# Fitting a minibinder to a bacterial NIPSNAP protein

A glutamate stood out on the helical binding site of this bacterial NIPSNAP domain-containing protein: it hydrogen-bonded to the backbone of the starting design, a 64-residue minibinder with three helices.

Target sequence: MRDMSPLRERYLGDSLPIRLGGLAANLRRIRSFAVHESGGEAVVSLIEECKYFIEWTASEAPIDTAAQLVDLQVQLARWQHNWARIWSDPIGRQRLAEHSLAWSDRVLGLSGLLPSQDLQGNRPQTT

Starting binder: SEEEERAKEIVERLFKKKPKEFLLTEFIEEEIKSTPDPQDTLALLAKIVNKAGRGGKFKDDDDV

The predicted pose of the binder on its target:
Amino acid sequence: MRDMSPLRERYLGDSLPIRLGGLAANLRRIRSFAVHESGGEAVVSLIEECKYFIEWTASEAPIDTAAQLVDLQVQLARWQHNWARIWSDPIGRQRLAEHSLAWSDRVLGLSGLLPSQDLQGNRPQTT
Amino acid sequence: SEEEERAKEIVERLFKKKPKEFLLTEFIEEEIKSTPDPQDTLALLAKIVNKAGRGGKFKDDDDV
Repeated sequence: MRDMSPLRERYLGDSLPIRLGGLAANLRRIRSFAVHESGGEAVVSLIEECKYFIEWTASEAPIDTAAQLVDLQVQLARWQHNWARIWSDPIGRQRLAEHSLAWSDRVLGLSGLLPSQDLQGNRPQTT
Repeated sequence: SEEEERAKEIVERLFKKKPKEFLLTEFIEEEIKSTPDPQDTLALLAKIVNKAGRGGKFKDDDDV
């Protein structure tokens, strides 16, 4: 039950931008494994890890980011719920890989870690 | 957009009541299992918020 406690402590020790960067990295790793039929166990593990990262961070994020993280949490849960069907279907695996990469880019953009943050991380539409 | 604003309202209400053991993941999993479909994200989140508020509302001890 609390075997995730060391990971949680380390994750929460990082700033919000770095935590979101770590989430984005895991989402990219999901895509990398999902393009191989043999990568299913890794994808399942990474999905679970991403769900924990979101669980630990979403309520601390600005509301625009939090809403995106909750939307991602729903997607991850849908993948888990439908896992056997998705993974047995090559189209399903490809779709999961594509969505995971798209989420990775979106989360990375929300993080503010990119070198051109004025143009990518925090769009000038803030008021 | 109205959908984006509605999503933010739902998320704000979801996190307003944040007990130590609030597990967003478990609420989402329960709604996915009990919603035969379609799995519209906004509708699912609204149901989660409504269940959390209703449980506290019927038991005023849990009221915010």

That glutamate, target E55, lay beside a largely nonpolar surface including I63, A67, V70 and V74. All structures here were computed models, and all binding outcomes were predictions rather than measurements. Throughout, mutated residues belong to the binder and their contact partners to the target.

## Trial 1

L24K put a charge in helix 2, where leucine rested against target V70 and Q73 and made a backbone hydrogen bond to E55. The model predicted impaired binding, so the starting design remained the current lead. No reliable pose emerged, perhaps because lysine was costly to bury beside V70.

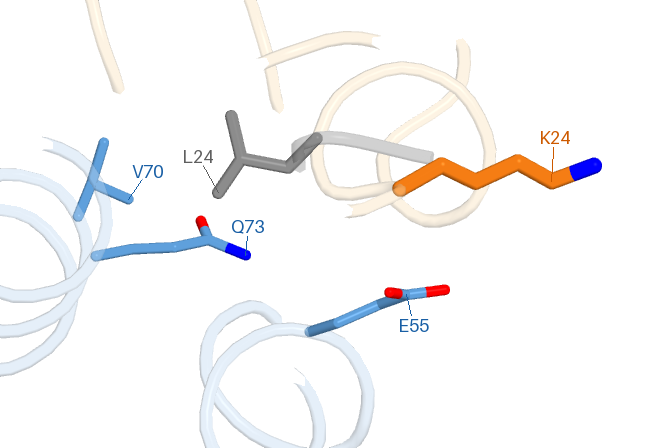
L24K near target E55, V70 and Q73, with the old side chain gray, the new one orange and target residues blue. Only one of the repeated predictions is pictured each time, with dashes for its possible hydrogen bonds; some don't hold up in repeat predictions, and the text doesn't count them.

## Trial 2

F15L, P38E and T41P came together. F15 in helix 1 touched target A58, S59 and V70, loop residue P38 had no steady partner, and T41 in helix 3 touched V74 and hydrogen-bonded to R78. The predicted outcome was a much more stable complex, which made this variant the current lead. L15 touched only A58, P41 still met V74, and E38 made a backbone hydrogen bond to R78. A better-fitting leucine or a reshaped loop may have helped, but neither was isolated.

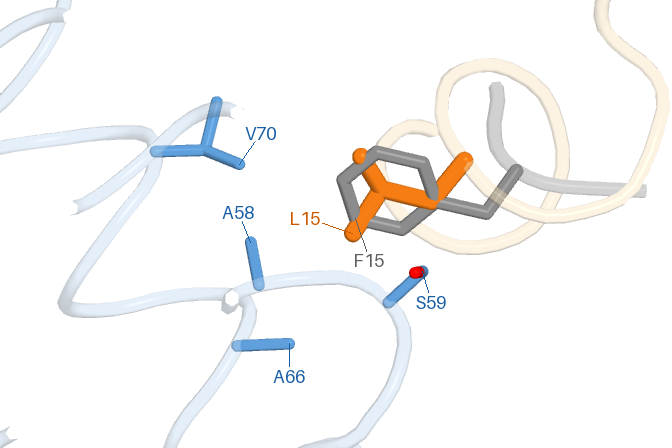
F15L near target A58, S59, A66 and V70.

## Trial 3

F22M changed a loop residue that grazed target E55, while I32P replaced a helix 2 residue lying against A77, R78 and H81. As a result, predicted affinity fell sharply, and both were discarded. The binder could not be placed reliably. Proline, lacking a backbone amide hydrogen, may have distorted helix 2.

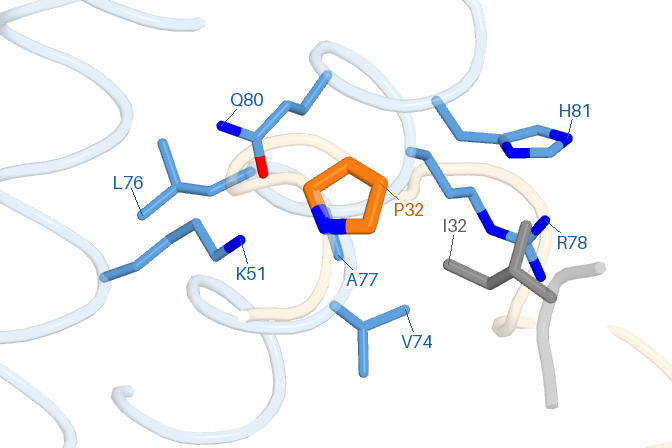
I32P, overlaid on the earlier design's pose, near target A77, R78 and H81.

## Trial 4

L15F and P41A altered residues touching target A58 and V74, respectively. Once they were in the sequence, expected affinity was far lower, and the current lead stood. The pose was uncertain, but the result suggested that L15, P41 or both mattered.

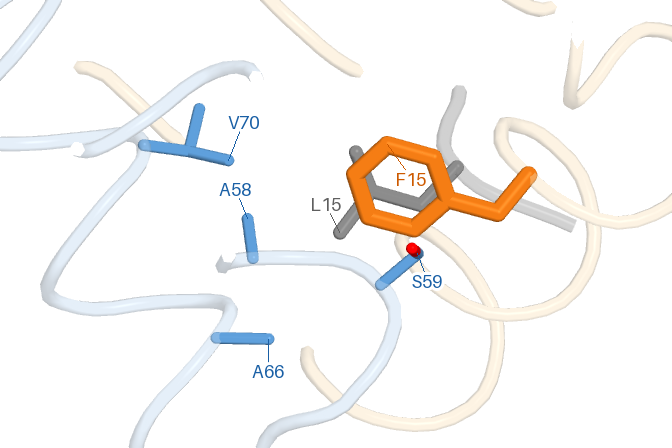
L15F near target A58, S59, A66 and V70.

## Trial 5

A7F enlarged a helix 1 residue with no steady target contact. The variant showed a predicted affinity gain and became the current lead. F7 lay against target A67 and D71, although binder V11 lost contact with I63. The ring probably covered surface beyond alanine's reach.

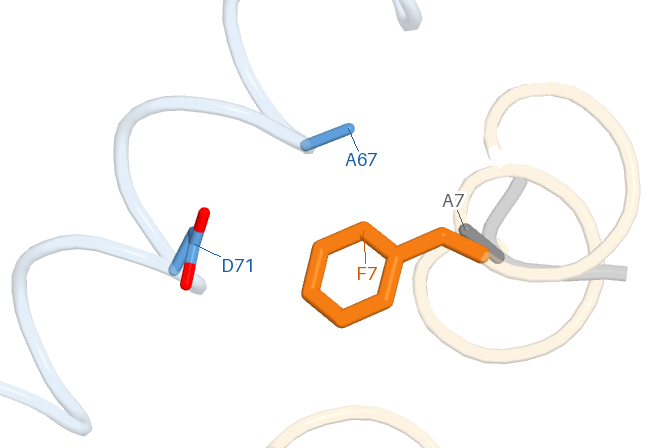
A7F near target A67 and D71.

## Trial 6

This trial combined F7R, L23N, T25N and Q39W. F7 touched target A67 and D71, loop residue L23 touched E55, and Q39 grazed R78. T25 in helix 2 hydrogen-bonded to K51 and, through the backbone, to E55. The model indicated severely impaired binding, and the set was rejected. No dependable pose was found. Losing nonpolar packing at positions 7 and 23 was one plausible cause.

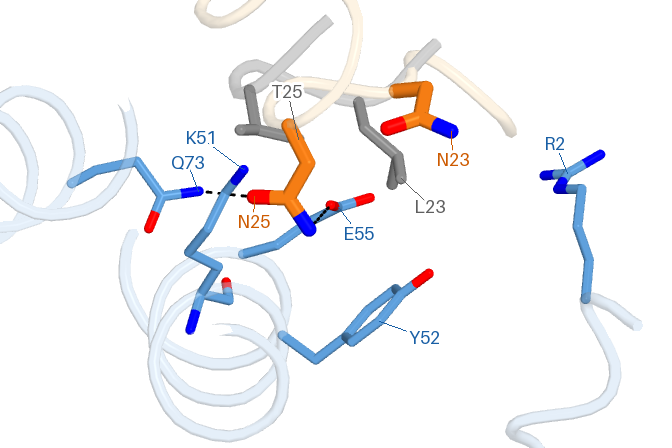
T25N and L23N near target K51, Y52, E55 and Q73.

## Trial 7

L24F and L45E replaced two leucines touching target V70. L24 also bonded to E55, and L45 in helix 3 also met V74. The computed outcome was a greatly destabilized complex, so neither was kept. The pose was unresolved, but a bulky ring or a carboxylate could each have suited these valines poorly.

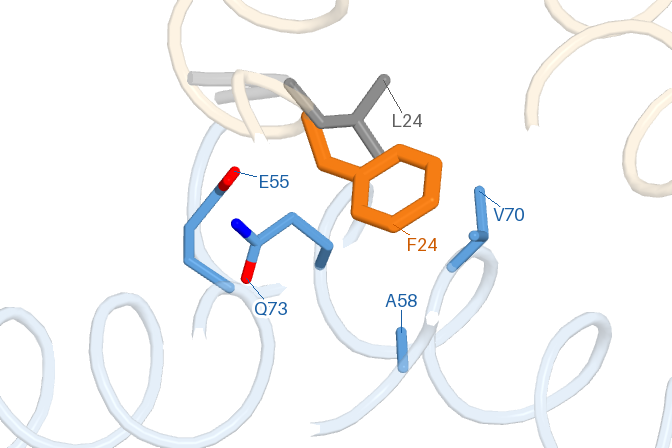
L24F near target E55, A58, V70 and Q73.

## Trial 8

E29A replaced the helix 2 glutamate that formed a salt bridge with target K51. Predicted affinity roughly held, and the current lead kept E29. Alanine made no steady contact, suggesting that the bridge contributed little overall, as is common when water competes for the charges.

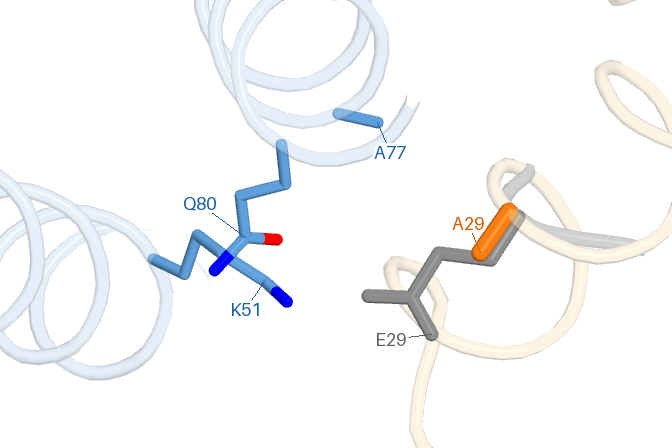
E29A near target K51, A77 and Q80.

## Trial 9

V11I, E12R, E29K and L44F spanned all three helices. V11 touched target A67 and V70, E12 grazed I63, E29 paired with K51, and L44 met V74. With these in place, expected affinity was much lower, and none was retained. I11 added contacts with I63 and A66, R12 lay against I63, and F44 still met V74. K29 had no steady partner. Since alanine had been tolerated there, repulsion from K51 or crowding elsewhere seemed likelier causes than the missing bridge.

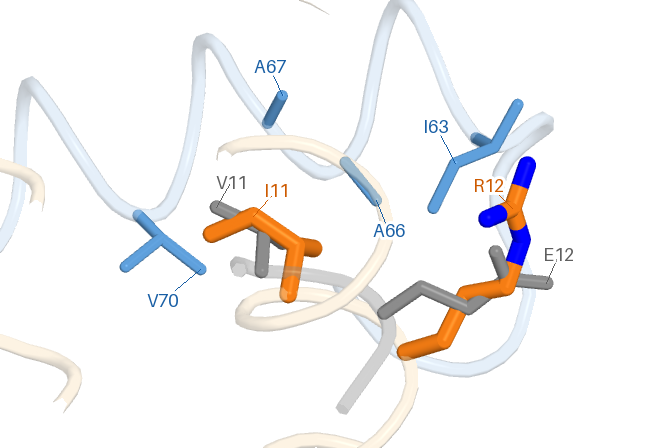
V11I and E12R near target I63, A66, A67 and V70.

## Trial 10

Next came L23S, E29K, Q39S and D40N. L23 touched target E55, E29 paired with K51, and loop residues Q39 and D40 brushed R78. The variant showed a large predicted affinity loss and was dropped. S23 hydrogen-bonded to E55, but binder L24 lost its backbone bond there, and the salt bridge disappeared. Placing lysine near K51 was again a possible cause.

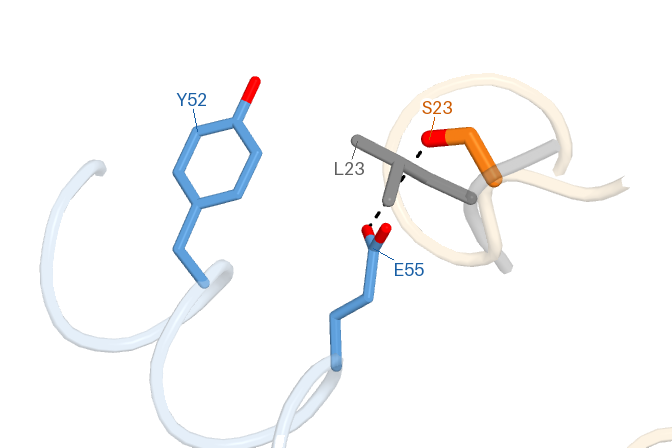
L23S near target Y52 and E55.

## Trial 11

L15F and L23R replaced leucines touching target A58 and E55, respectively. Modelled binding was strongly impaired, leaving the current lead in place. F15 also reached S59 and V70, and R23 formed a salt bridge with E55, but binder L24 lost V70 and binder L45 lost V74. The larger residues may have displaced more useful packing.

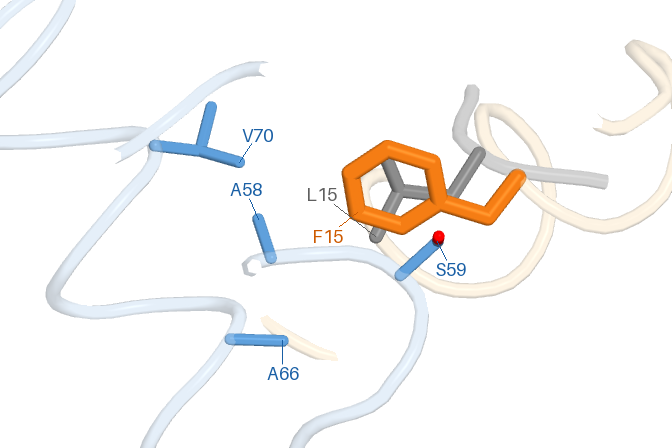
L15F beside target A58, S59, A66 and V70.

## Trial 12

F7A, L23D, P41T and V49A were combined. F7 touched target A67 and D71, L23 touched E55, P41 grazed D71 and V74, and V49 had no steady partner. The predicted outcome was a far less stable complex, and the set was discarded. No trustworthy pose emerged. Removing the F7 ring and placing an acid beside E55 were both plausible liabilities.

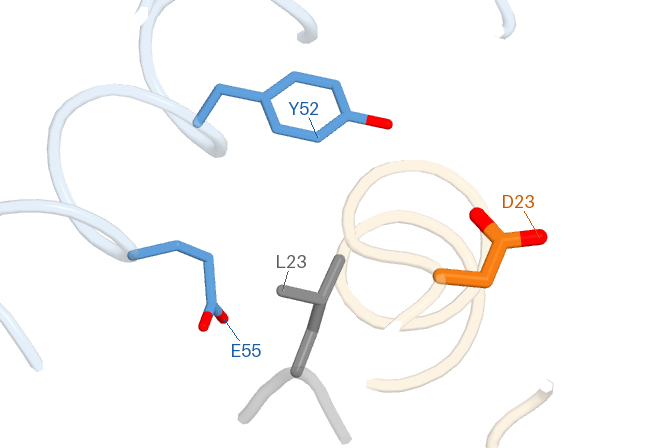
L23D, overlaid on the earlier design's pose, near target Y52 and E55.

## Trial 13

E12D, E26D and E29D shortened three acids, alongside the loop mutation K18L. E12 grazed target I63 and E29 paired with K51, while K18 and E26 had no steady partners. As a result, predicted affinity increased, giving a new current lead. D12 rested on I63, D29 kept the salt bridge, and binder K33 reached target H81. L18 and D26 remained off the interface. A subtle repositioning may have helped, but no single mutation could be credited.

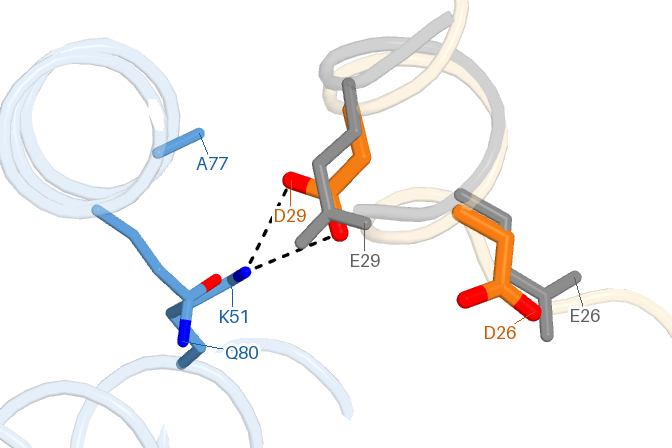
E29D and E26D with target K51, A77 and Q80.

## Trial 14

L23S, T25S and D40S introduced serines. L23 touched target E55, T25 made a backbone hydrogen bond to it, and D40 brushed R78. Once they were in the sequence, expected affinity was about unchanged, and they were not adopted. S23 hydrogen-bonded to E55 and S25 to Q73. Binder L24, S25 and E38 lost their backbone bonds to the target, but binder D37 gained polar contacts with target R78, N82 and R85, possibly compensating.

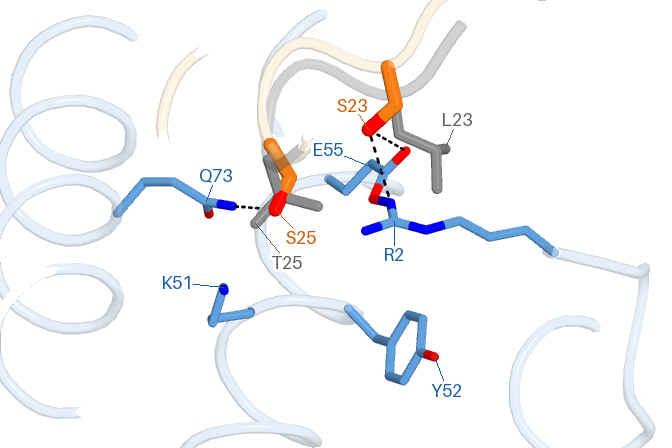
T25S and L23S near target K51, Y52, E55 and Q73.

## Trial 15

N50E and G53K changed helix 3 residues with no steady target contact. The variant gained predicted affinity and became the current lead. Neither new residue engaged the target, so contacts did not explain the result. Glutamate and lysine favor helices more than asparagine and glycine do, and may have steadied the fold.

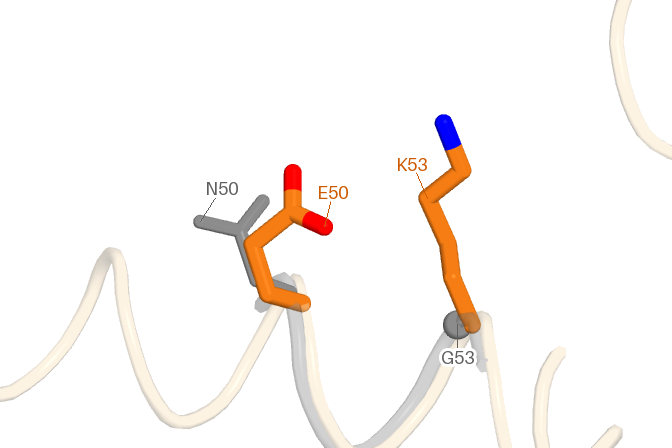
N50E and G53K, with no target residue close enough to draw.

## Trial 16

E21D and L23K altered the loop before helix 2, where E21 had no steady partner and L23 touched target E55. The model predicted impaired binding, and the pair was rejected. D21 remained unengaged, and K23 lay against E55 without a salt bridge. Contacts offered little explanation, though leucine may have supported the loop better.

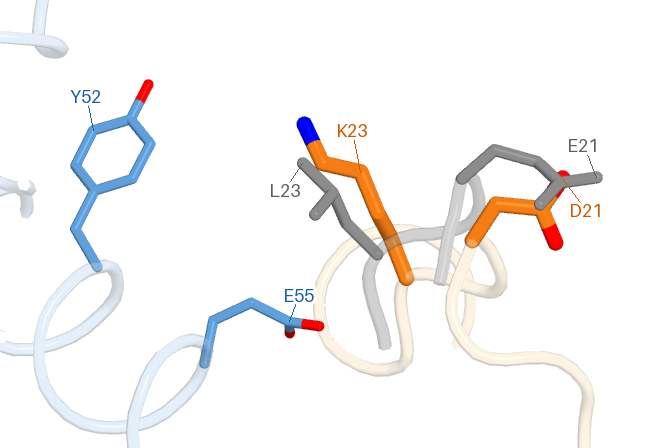
L23K and E21D with target Y52 and E55.

## Trial 17

R13E in helix 1, K20P in the following loop and F27L in helix 2 changed residues lacking steady target contacts. The computed outcome was a complex of similar stability, so the current lead stayed. The replacements also remained off the interface, which probably explained the tolerance.

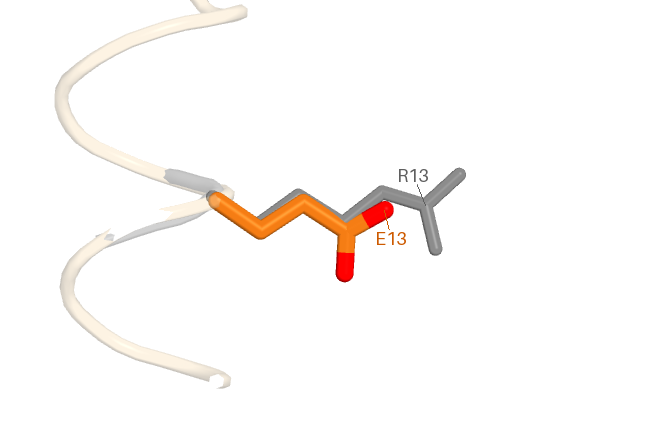
R13E, with no target residue close enough to draw.

## The resulting design

The best design came from trial 15 and was predicted to bind far better than the start. It carried A7F, E12D, F15L, K18L, E26D, E29D, P38E, T41P, N50E and G53K.

Final binder: SEEEERFKEIVDRLLKKLPKEFLLTDFIDEEIKSTPDEQDPLALLAKIVEKAKRGGKFKDDDDV

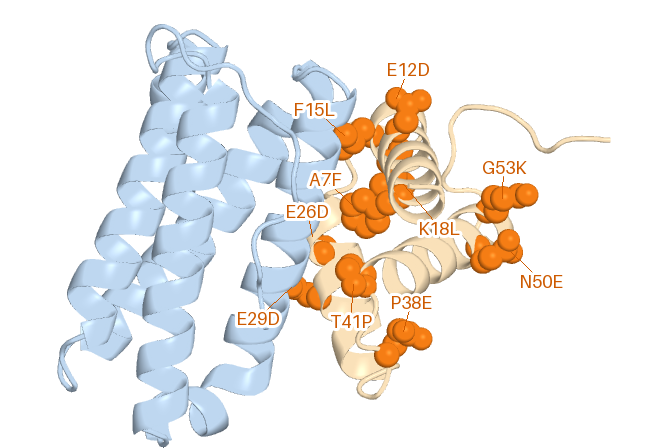
The final complex, with the target pale blue, the binder pale orange and side chains that differ from the start as orange spheres.

## What this target wants from a binder

The predictions favored well-fitted nonpolar side chains along the target's helices. Binder F7, the only improvement isolated by a single mutation, covered target A67 and D71. Binder V11, L24 and L45 met target V70, while I28 met V74 and I32 lay against A77, R78 and H81. Leucine at position 15 and proline at 41 accompanied better designs, though neither was tested alone.

Polar contacts bordered this packing. The favored design made backbone hydrogen bonds from L24 and T25 to target E55, and from E38 and Q39 to target R78. Binder K8 paired with target D64, and D29 with K51. Position 29 accepted an acid or alanine, and position 23 accepted leucine or, in one combination, serine. Away from the target, the predictions favored helix-forming residues at 50 and 53.

The predictions disfavored lysine at binder position 24. With less certainty, because these mutations came in combinations, they also disfavored lysine at 29, charge at 23 or 45, phenylalanine at 15 or 24, and proline at 32. Added contacts did not guarantee better predicted binding, especially when existing packing on the target's valines was lost.